# Nanobody mutations at the surface of a chlamydial secretion chaperone

A phenylalanine in a loop near the target's C terminus stood out in the modelled site, surrounded by side chains from the nanobody's framework and all three complementarity-determining regions (CDRs). The target was a type III secretion system chaperone from Chlamydiia, possibly represented by a single domain.

Target sequence: MPAHTFESLLRELSEKIQLPLESSSNNNISLKLKDNEVVLQKDSKQPFLIISFEIAEIPIGRYRENLLREALKFNALNQLHAGVFAFSKKEQKLILFEMLPFSDISADQVFSIMQLLSEKVSLWKEALNRGNTPMIDPSSQARSGGGIFGIRP

Starting nanobody: QVQLQESGGGLVQAGGSLRLSCAASGTSFDILIMGWYRQAPGKEREFVAAINIVGRTKYADSVKGRFTISRDNAKNTVYLQMNSLKPEDTAVYYCAVKGIDFGTGKPKDYWGQGTQVTVSS

Computed backbone of the complex, before any changes:
Amino acid sequence: MPAHTFESLLRELSEKIQLPLESSSNNNISLKLKDNEVVLQKDSKQPFLIISFEIAEIPIGRYRENLLREALKFNALNQLHAGVFAFSKKEQKLILFEMLPFSDISADQVFSIMQLLSEKVSLWKEALNRGNTPMIDPSSQARSGGGIFGIRP
Amino acid sequence: QVQLQESGGGLVQAGGSLRLSCAASGTSFDILIMGWYRQAPGKEREFVAAINIVGRTKYADSVKGRFTISRDNAKNTVYLQMNSLKPEDTAVYYCAVKGIDFGTGKPKDYWGQGTQVTVSS
């Protein structure tokens, strides 16, 4: 059943993951999903849930420029994948997020999206720790039999 | 397991419209992406349109501007509104779904039985 409010969503999600969820004074919740911290926020203007992960702080330089270019390419070319990359200038951090209207989602769906985003975050964190960016393997694209909608495991 | 029920196909004159529906049912799964493929006689099955769990869409170039995909997450149902139909749109249209099986935690692909769309000139 779709959530209609931030509070009802948090209640259902708390039951699903069997952890109490405590909102902060800013209508947001932080929780740890495996090795990644996810923030769930209520949008201030519209009835949207924001799911976000901070990936890494990235200092000014050529590496940052290249990384952000690749993130924007990913956003443009992978429309069916969950997650939109963004850069927070205030915090100097690469983030991955989604915005979801409360009327269209359930707690089960939110949890699934959180897990999918967390896996992608882990991939990008690992690549960044080695000074690289995640790249689609050309040989796996050539095989094309890996799944429908252009999505690979 | 996921079961797919397609509806809305039929015969229509060129320039006309049809709306396809596909309802997904079953237990122990989440539906990540829903969409449509089509296969004309003697041709390979080709992608038409898809919509993900957050509402982002993708269309084949041949249908952009004419077809609109939409999704009702509460009903696990995907719709394909097909406008300005052309004879080359004639095909069997297959509902396709990418889900996550809660038992294995792995993505799995599901296909419908197909529904015939015929566009007369």

All structures and binding effects described here were computed, not measured, and remain predictions however plausible they seem. Residues were numbered sequentially along each chain, not by an antibody scheme. Every mutation was made in the nanobody, and each mutant was built from and compared with the baseline, the best design up to that point.

In the starting model, target Phe149 and Ile148 lay against binder Tyr37 and the base of CDR3. CDR2 met the loop carrying target Leu80, and binder Arg56 formed a salt bridge with target Glu98 on a strand. Residues from each CDR also touched a helical face running from target Gln109 to Leu116.

## CDR2 and the base of CDR3

Mutant 1 (p.Ile53Phe, p.Arg56Lys, p.Ala96Phe and p.Asp109Ser) came out far behind in the prediction. In the baseline, Ile53 rested on target Gln109 and Ile113, Arg56 paired with target Glu98, Ala96 touched target Phe149, and Asp109 hydrogen-bonded to the backbone of target Ile148. The mutant could not be placed reliably on the target. The new aromatic rings may have crowded their sites, but no single mutation could be blamed.

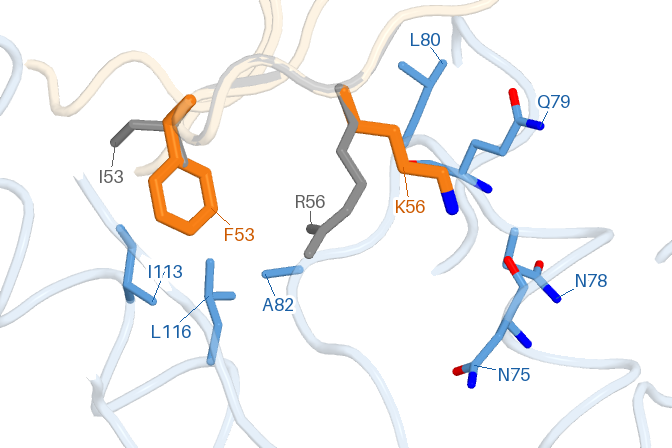
Mutations p.Ile53Phe and p.Arg56Lys laid onto the baseline pose, with old side chains in gray, new ones in orange, and target residues including Leu80, Ile113 and Leu116 in blue. Throughout, dashed lines are the polar contacts of just the one model drawn; the text counts only contacts that most of the models share.

Mutant 2, carrying p.Arg56Lys and p.Asp109Ser, was a much poorer predicted binder. Its position on the target was also uncertain, so the phenylalanines were not needed for a large loss. Lysine kept the charge facing target Glu98 but lacked arginine's broad hydrogen-bonding group, while serine may have been too short to reach the backbone of target Ile148. Either or both could have been responsible.

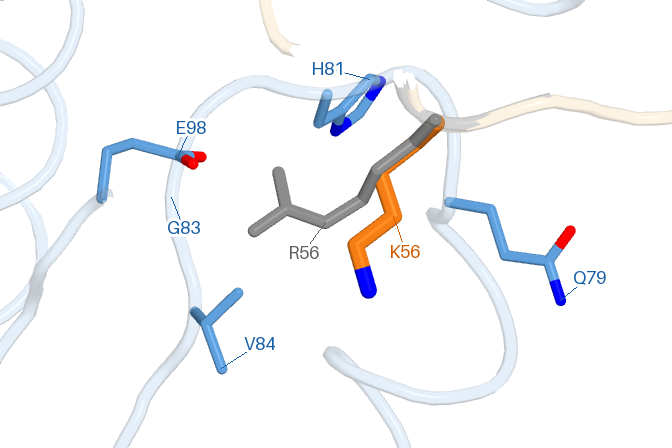
Mutation p.Arg56Lys laid onto the baseline pose, near target Gln79, His81 and Glu98.

The combination of p.Ala50Tyr, p.Asn52His, p.Ile53Gln and p.Arg56Tyr in mutant 3 scored below the baseline. Ala50 had touched target Leu80 and Phe149, and Asn52 had hydrogen-bonded to the backbone of that leucine. No dependable complex emerged. Plausible causes included disturbing these contacts, setting a polar group against target Ile113, and removing the charge opposite target Glu98.

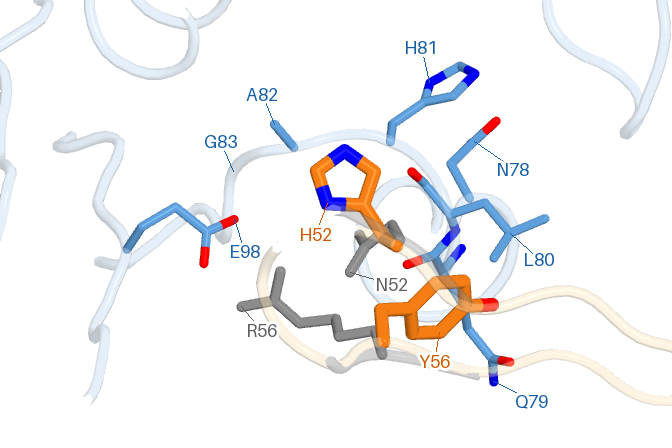
Mutations p.Arg56Tyr and p.Asn52His overlaid on the baseline pose, with target Leu80, His81 and Glu98.

In mutant 4, p.Lys58Glu was predicted to be deleterious. Lys58 had lain against target Leu80, and the glutamate's contacts could not be established. Charge reversal may have been unfavorable in a CDR that faced target Glu98, although no direct repulsion was shown.

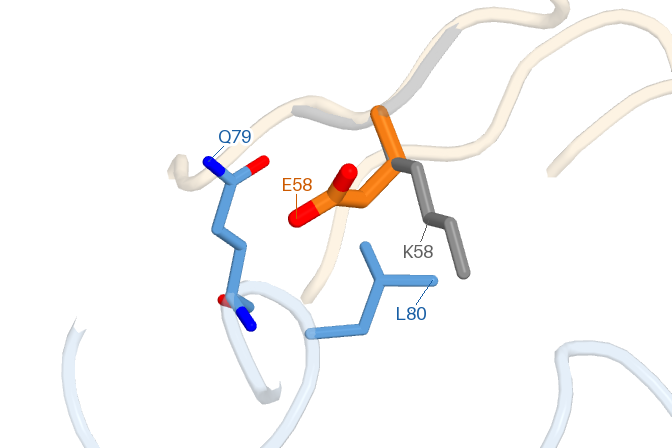
Mutation p.Lys58Glu overlaid on the baseline pose, beside target Gln79 and Leu80.

With p.Ala50Thr in mutant 5, the modelled interface deteriorated sharply. The alanine methyl had fitted against target Leu80 and Phe149, whereas threonine gave no trustworthy arrangement. A branched, partly polar side chain probably suited this hydrophobic spot poorly. Bulk alone seemed an incomplete explanation, since mutant 3, with tyrosine here, had lost less.

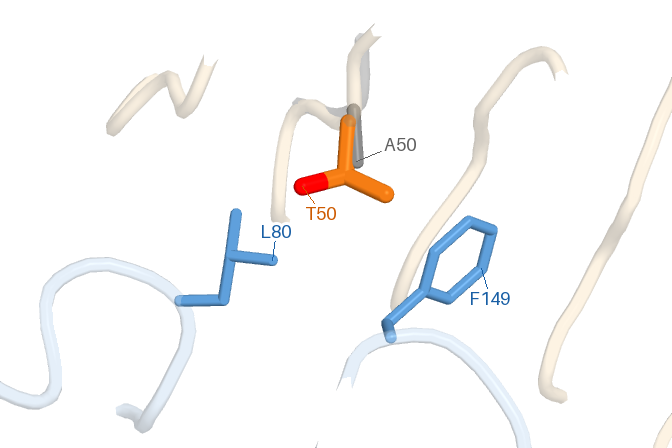
Mutation p.Ala50Thr laid onto the baseline pose, with target Leu80 and Phe149.

## The helical face and the target's Leu80 loop

Mutant 6 paired p.Asp30Pro with p.Gly35Asp and was a poorer predicted binder. Asp30 had hydrogen-bonded to target Ser112, and Gly35 had only grazed target Phe149. The new binding mode was unresolved, but proline could not supply that side-chain bond, and aspartate may have brought a charge too near the aromatic ring.

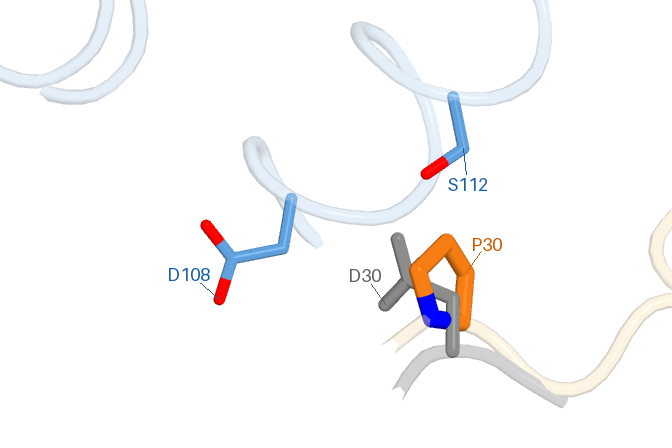
Mutation p.Asp30Pro overlaid on the baseline pose, near target Asp108 and Ser112.

Mutant 7 paired p.Leu32Val with p.Ile100Arg and came out far ahead in the prediction. Both positions kept their contact with target Leu116. Arg100 added a salt bridge to target Glu119, and binder Arg56 gained a hydrogen bond to the backbone of target His81. Arginine probably suited this helix because its aliphatic stem could cover the leucine while its charged tip reached the glutamate, though its contribution was not separated from valine's. Both mutations entered the baseline.

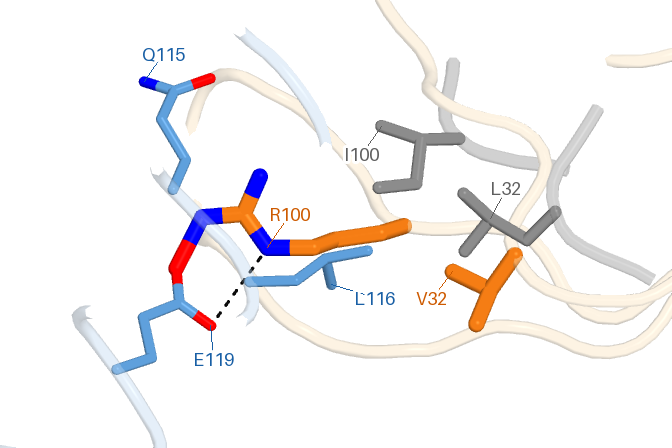
Mutations p.Ile100Arg and p.Leu32Val with target Gln115, Leu116 and Glu119.

Mutant 8, p.Arg56Tyr, scored far below this baseline. Arg56 had bonded to the backbones of target Gln79 and His81 while pairing with target Glu98, and with tyrosine no convincing complex was obtained. A neutral ring with one hydroxyl apparently could not replace a charged group linking the target's loop and strand.

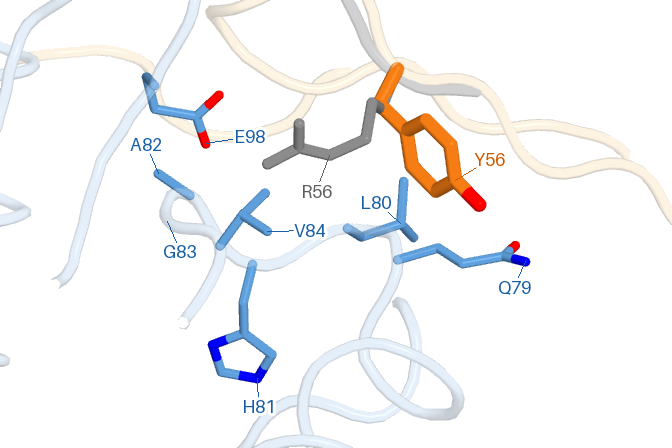
Mutation p.Arg56Tyr laid onto the baseline pose, among target Gln79, His81 and Glu98.

Together, p.Asp30Tyr, p.Val32Met, p.Arg56Ser and p.Asp109Ser (mutant 9) were predicted to be strongly deleterious. Binder Asp30, Val32 and Asp109 had contacted target Ser112, Leu116 and Ile148, respectively, and the new contacts were indeterminate. Loss of the Arg56 network was a likely contributor, given mutant 8, but the other mutations may have added to it.

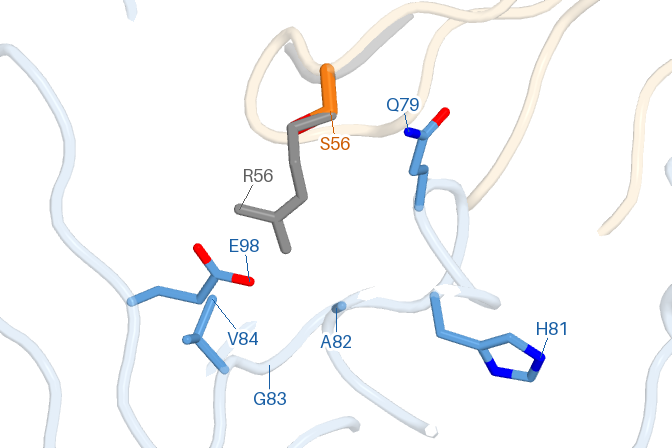
Mutation p.Arg56Ser overlaid on the baseline pose, with target Gln79, His81 and Glu98.

The modelled interface improved in mutant 10, which carried p.Asp30Ile and p.Asn52Ser. At position 30, nonpolar contact with target Ser112 replaced a hydrogen bond. Ser52 still touched target Leu80 but lacked asparagine's backbone bond, and binder Val54 gained contact with target Ala82. Closer packing may have outweighed the lost polar bonds, although neither mutation was tested alone. Both were carried forward.

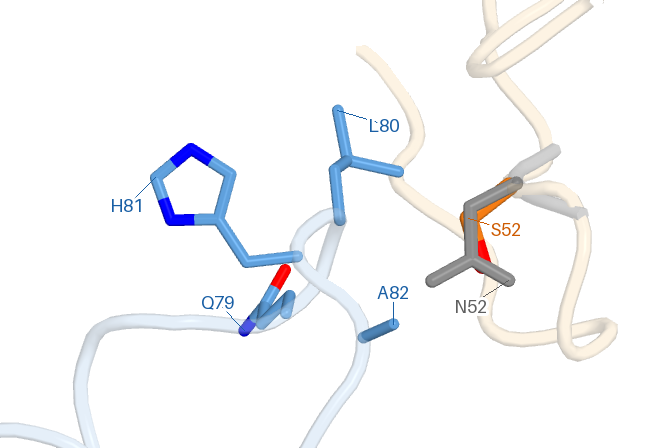
Mutation p.Asn52Ser beside target Gln79, Leu80, His81 and Ala82.

## CDR3 and the target's C-terminal loop

Mutant 11, p.Pro107Tyr, was a better predicted binder. Proline had touched target Pro153, and tyrosine kept that contact while extending to target Ile151. The larger ring presumably covered more of this nonpolar stretch, and it joined the baseline.

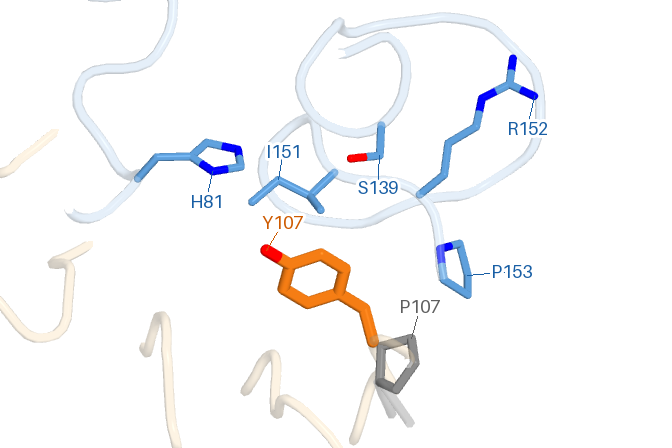
Mutation p.Pro107Tyr with target His81, Ile151, Arg152 and Pro153.

In mutant 12, p.Lys98Glu and p.Tyr107Arg were predicted to be neutral as a pair. Binder Lys98 had contacted target Ile148 and Ile151. The glutamate instead touched target Phe149, hydrogen-bonded to target His81 and formed a salt bridge with target Arg152. Arg107 traded tyrosine's packing for contacts with target Gly145, Gly147 and Arg152, and both it and binder Arg100 lay close to that arginine's positive charge. Attraction and repulsion may have cancelled, and the baseline was unchanged.

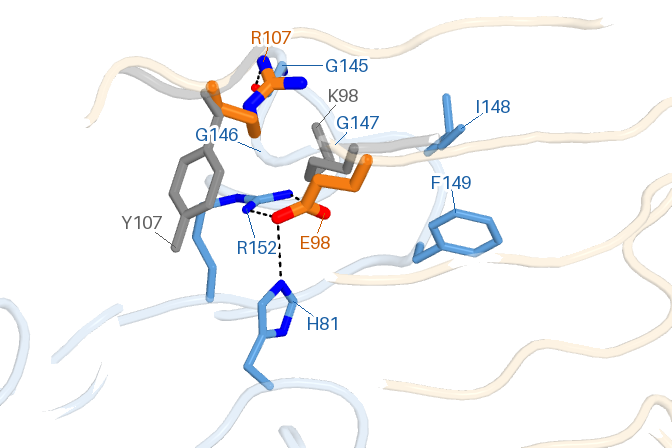
Mutations p.Lys98Glu and p.Tyr107Arg with target His81, Gly145, Phe149 and Arg152.

Mutant 13, p.Gly99Leu, scored about level with the baseline and was not retained. Neither residue made a persistent contact with the target, so the added hydrophobic surface probably had nothing to cover.

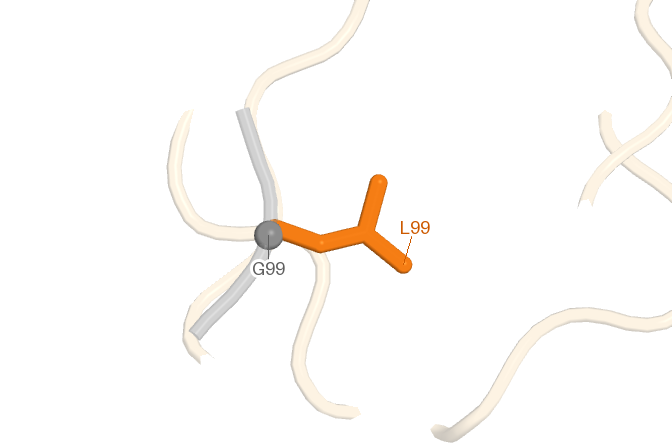
Mutation p.Gly99Leu, with no target residue close enough to be drawn.

Introducing p.Thr57Tyr and p.Val97Thr in mutant 14 left predicted binding essentially unchanged. Before and after, position 57 only brushed target Gln79 and Leu80, as position 97 did target Ile148 and Phe149. Binder Lys58 lost its contact with target Leu80 at no evident net cost. Both mutated positions appeared peripheral, and neither mutation was kept.

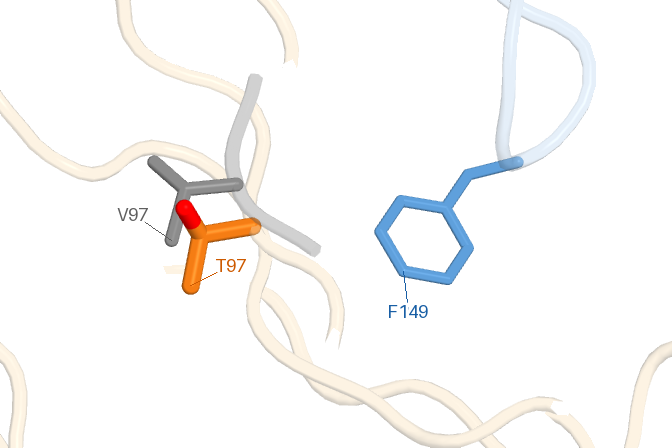
Mutation p.Val97Thr near target Phe149.

Mutant 15 (p.Thr57Ile, p.Lys98Glu, p.Phe102Leu and p.Thr104Val) came out ahead in the prediction. Binder Glu98 again exchanged lysine's contacts for a hydrogen bond to target His81, packing against target Phe149 and a salt bridge with target Arg152. Leu102 kept phenylalanine's contact with target Gln115 and added target Glu119, while Ile57 remained marginal and Val104 made no lasting contact. Elsewhere, binder Ser52 gained a bond to the backbone of target Leu80, binder Arg56 lost its bond to target Gln79, and binder Tyr37 shifted its backbone partner from target Phe149 to Ile148. The new charge pair may have paid off because position 107 was now uncharged, but its effect was not isolated. All four mutations were carried forward.

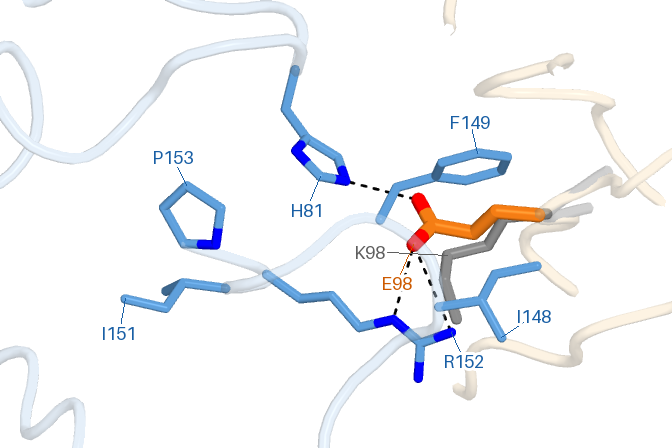
Mutation p.Lys98Glu among target His81, Phe149, Ile151 and Arg152.

## CDR1 and CDR2 between helix and loops

With p.Val32Ile and p.Thr104Val's valine further changed by p.Val104Ser, mutant 16 scored far below the baseline. Position 32 still touched target Leu116, and position 104 still had no stable partner. Contacts were lost elsewhere, between binder Arg56 and target Leu80, binder Lys58 and target Gln79, and, in packing, binder Glu98 and target Arg152. The larger isoleucine may have shifted the nanobody, but the local contacts did not explain so large a loss.

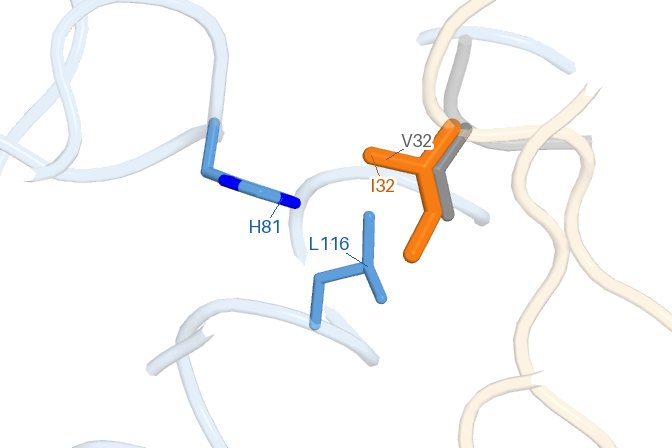
Mutation p.Val32Ile with target His81 and Leu116.

Mutant 17 combined p.Ile33Arg, p.Ile53Thr, p.Val54Tyr and p.Asp109Glu, and was a much poorer predicted binder. Ile33 had nestled against target Leu80, His81 and Phe149, Ile53 against target Ile113, and Val54 among target Ala82, Glu98, Leu100 and Ile113. Asp109 had formed a salt bridge with target Arg152. No reliable placement was found. Charge or bulk in these largely nonpolar sites was a plausible cause, as was the longer acid at position 109.

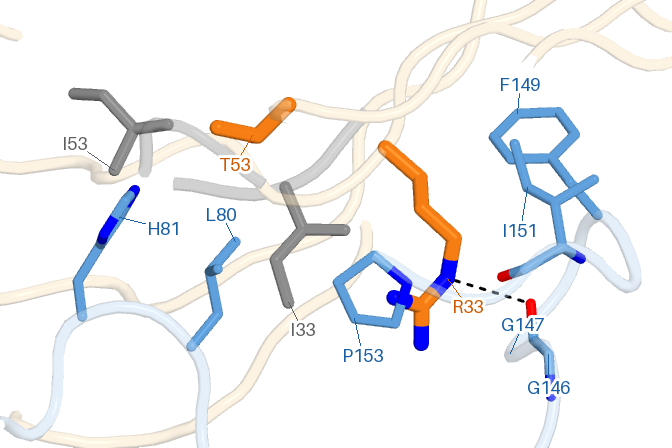
Mutations p.Ile33Arg and p.Ile53Thr laid onto the baseline pose, with target Leu80, His81 and Phe149.

For p.Val32Leu with p.Arg56Tyr (mutant 18), the modelled interface deteriorated markedly. Leucine preserved the contact with target Leu116. Tyr56 touched target Leu80 and hydrogen-bonded to target Glu98, but the salt bridge and the bond to the backbone of target His81 were gone, as was binder Lys58's bond to target Gln79. This agreed with mutant 8, although leucine may also have contributed.

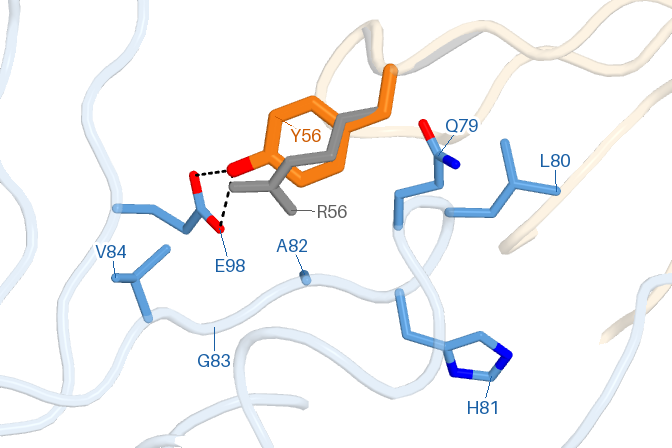
Mutation p.Arg56Tyr with target Gln79, Leu80, His81 and Glu98.

## The whole interface

Mutant 15 was the best design overall, with a confidently modelled interface and predicted binding far better than that of the starting nanobody. It carried p.Asp30Ile, p.Leu32Val, p.Asn52Ser, p.Thr57Ile, p.Lys98Glu, p.Ile100Arg, p.Phe102Leu, p.Thr104Val and p.Pro107Tyr.

Final nanobody: QVQLQESGGGLVQAGGSLRLSCAASGTSFIIVIMGWYRQAPGKEREFVAAISIVGRIKYADSVKGRFTISRDNAKNTVYLQMNSLKPEDTAVYYCAVEGRDLGVGKYKDYWGQGTQVTVSS

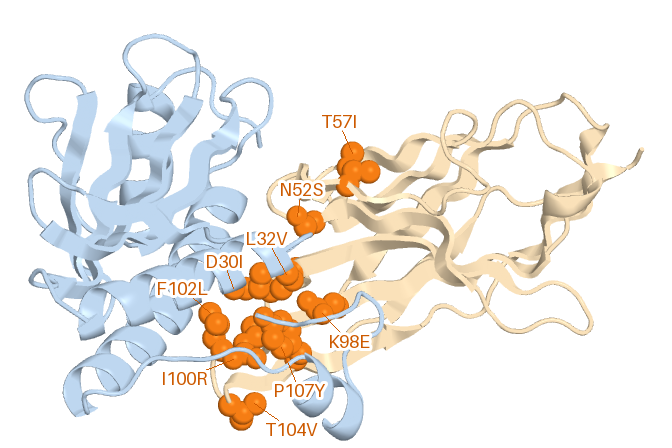
The final complex, with the target in pale blue, the binder in pale orange, and side chains that differ from the start as orange spheres.

The predictions favored a hydrophobic center bordered by complementary charges. Binder Ile33, Tyr37, Phe47, Ala50, Ala96 and Trp111 accommodated target Leu80, Ile148 and Phe149, while aliphatic residues at binder positions 30, 32, 53, 54 and 102 covered the helical face. Around them, the preferred binder had arginine at 56 for target Glu98, arginine at 100 for target Leu116 and Glu119, acids at 98 and 109 for target Arg152, and tyrosine at 107 against the C-terminal loop.

Single mutations gave the clearest support for Ala50, Arg56, Lys58 and Tyr107 in the binder, and argued against threonine at 50, tyrosine at 56 and glutamate at 58. Combined mutations suggested, less directly, avoiding other replacements of Arg56, changes to Asp109, residues larger than valine at 32, and added charge or bulk in the hydrophobic center. The mutations tried at binder positions 57, 97 and 99 made little contact with the target and showed no clear predicted benefit of their own.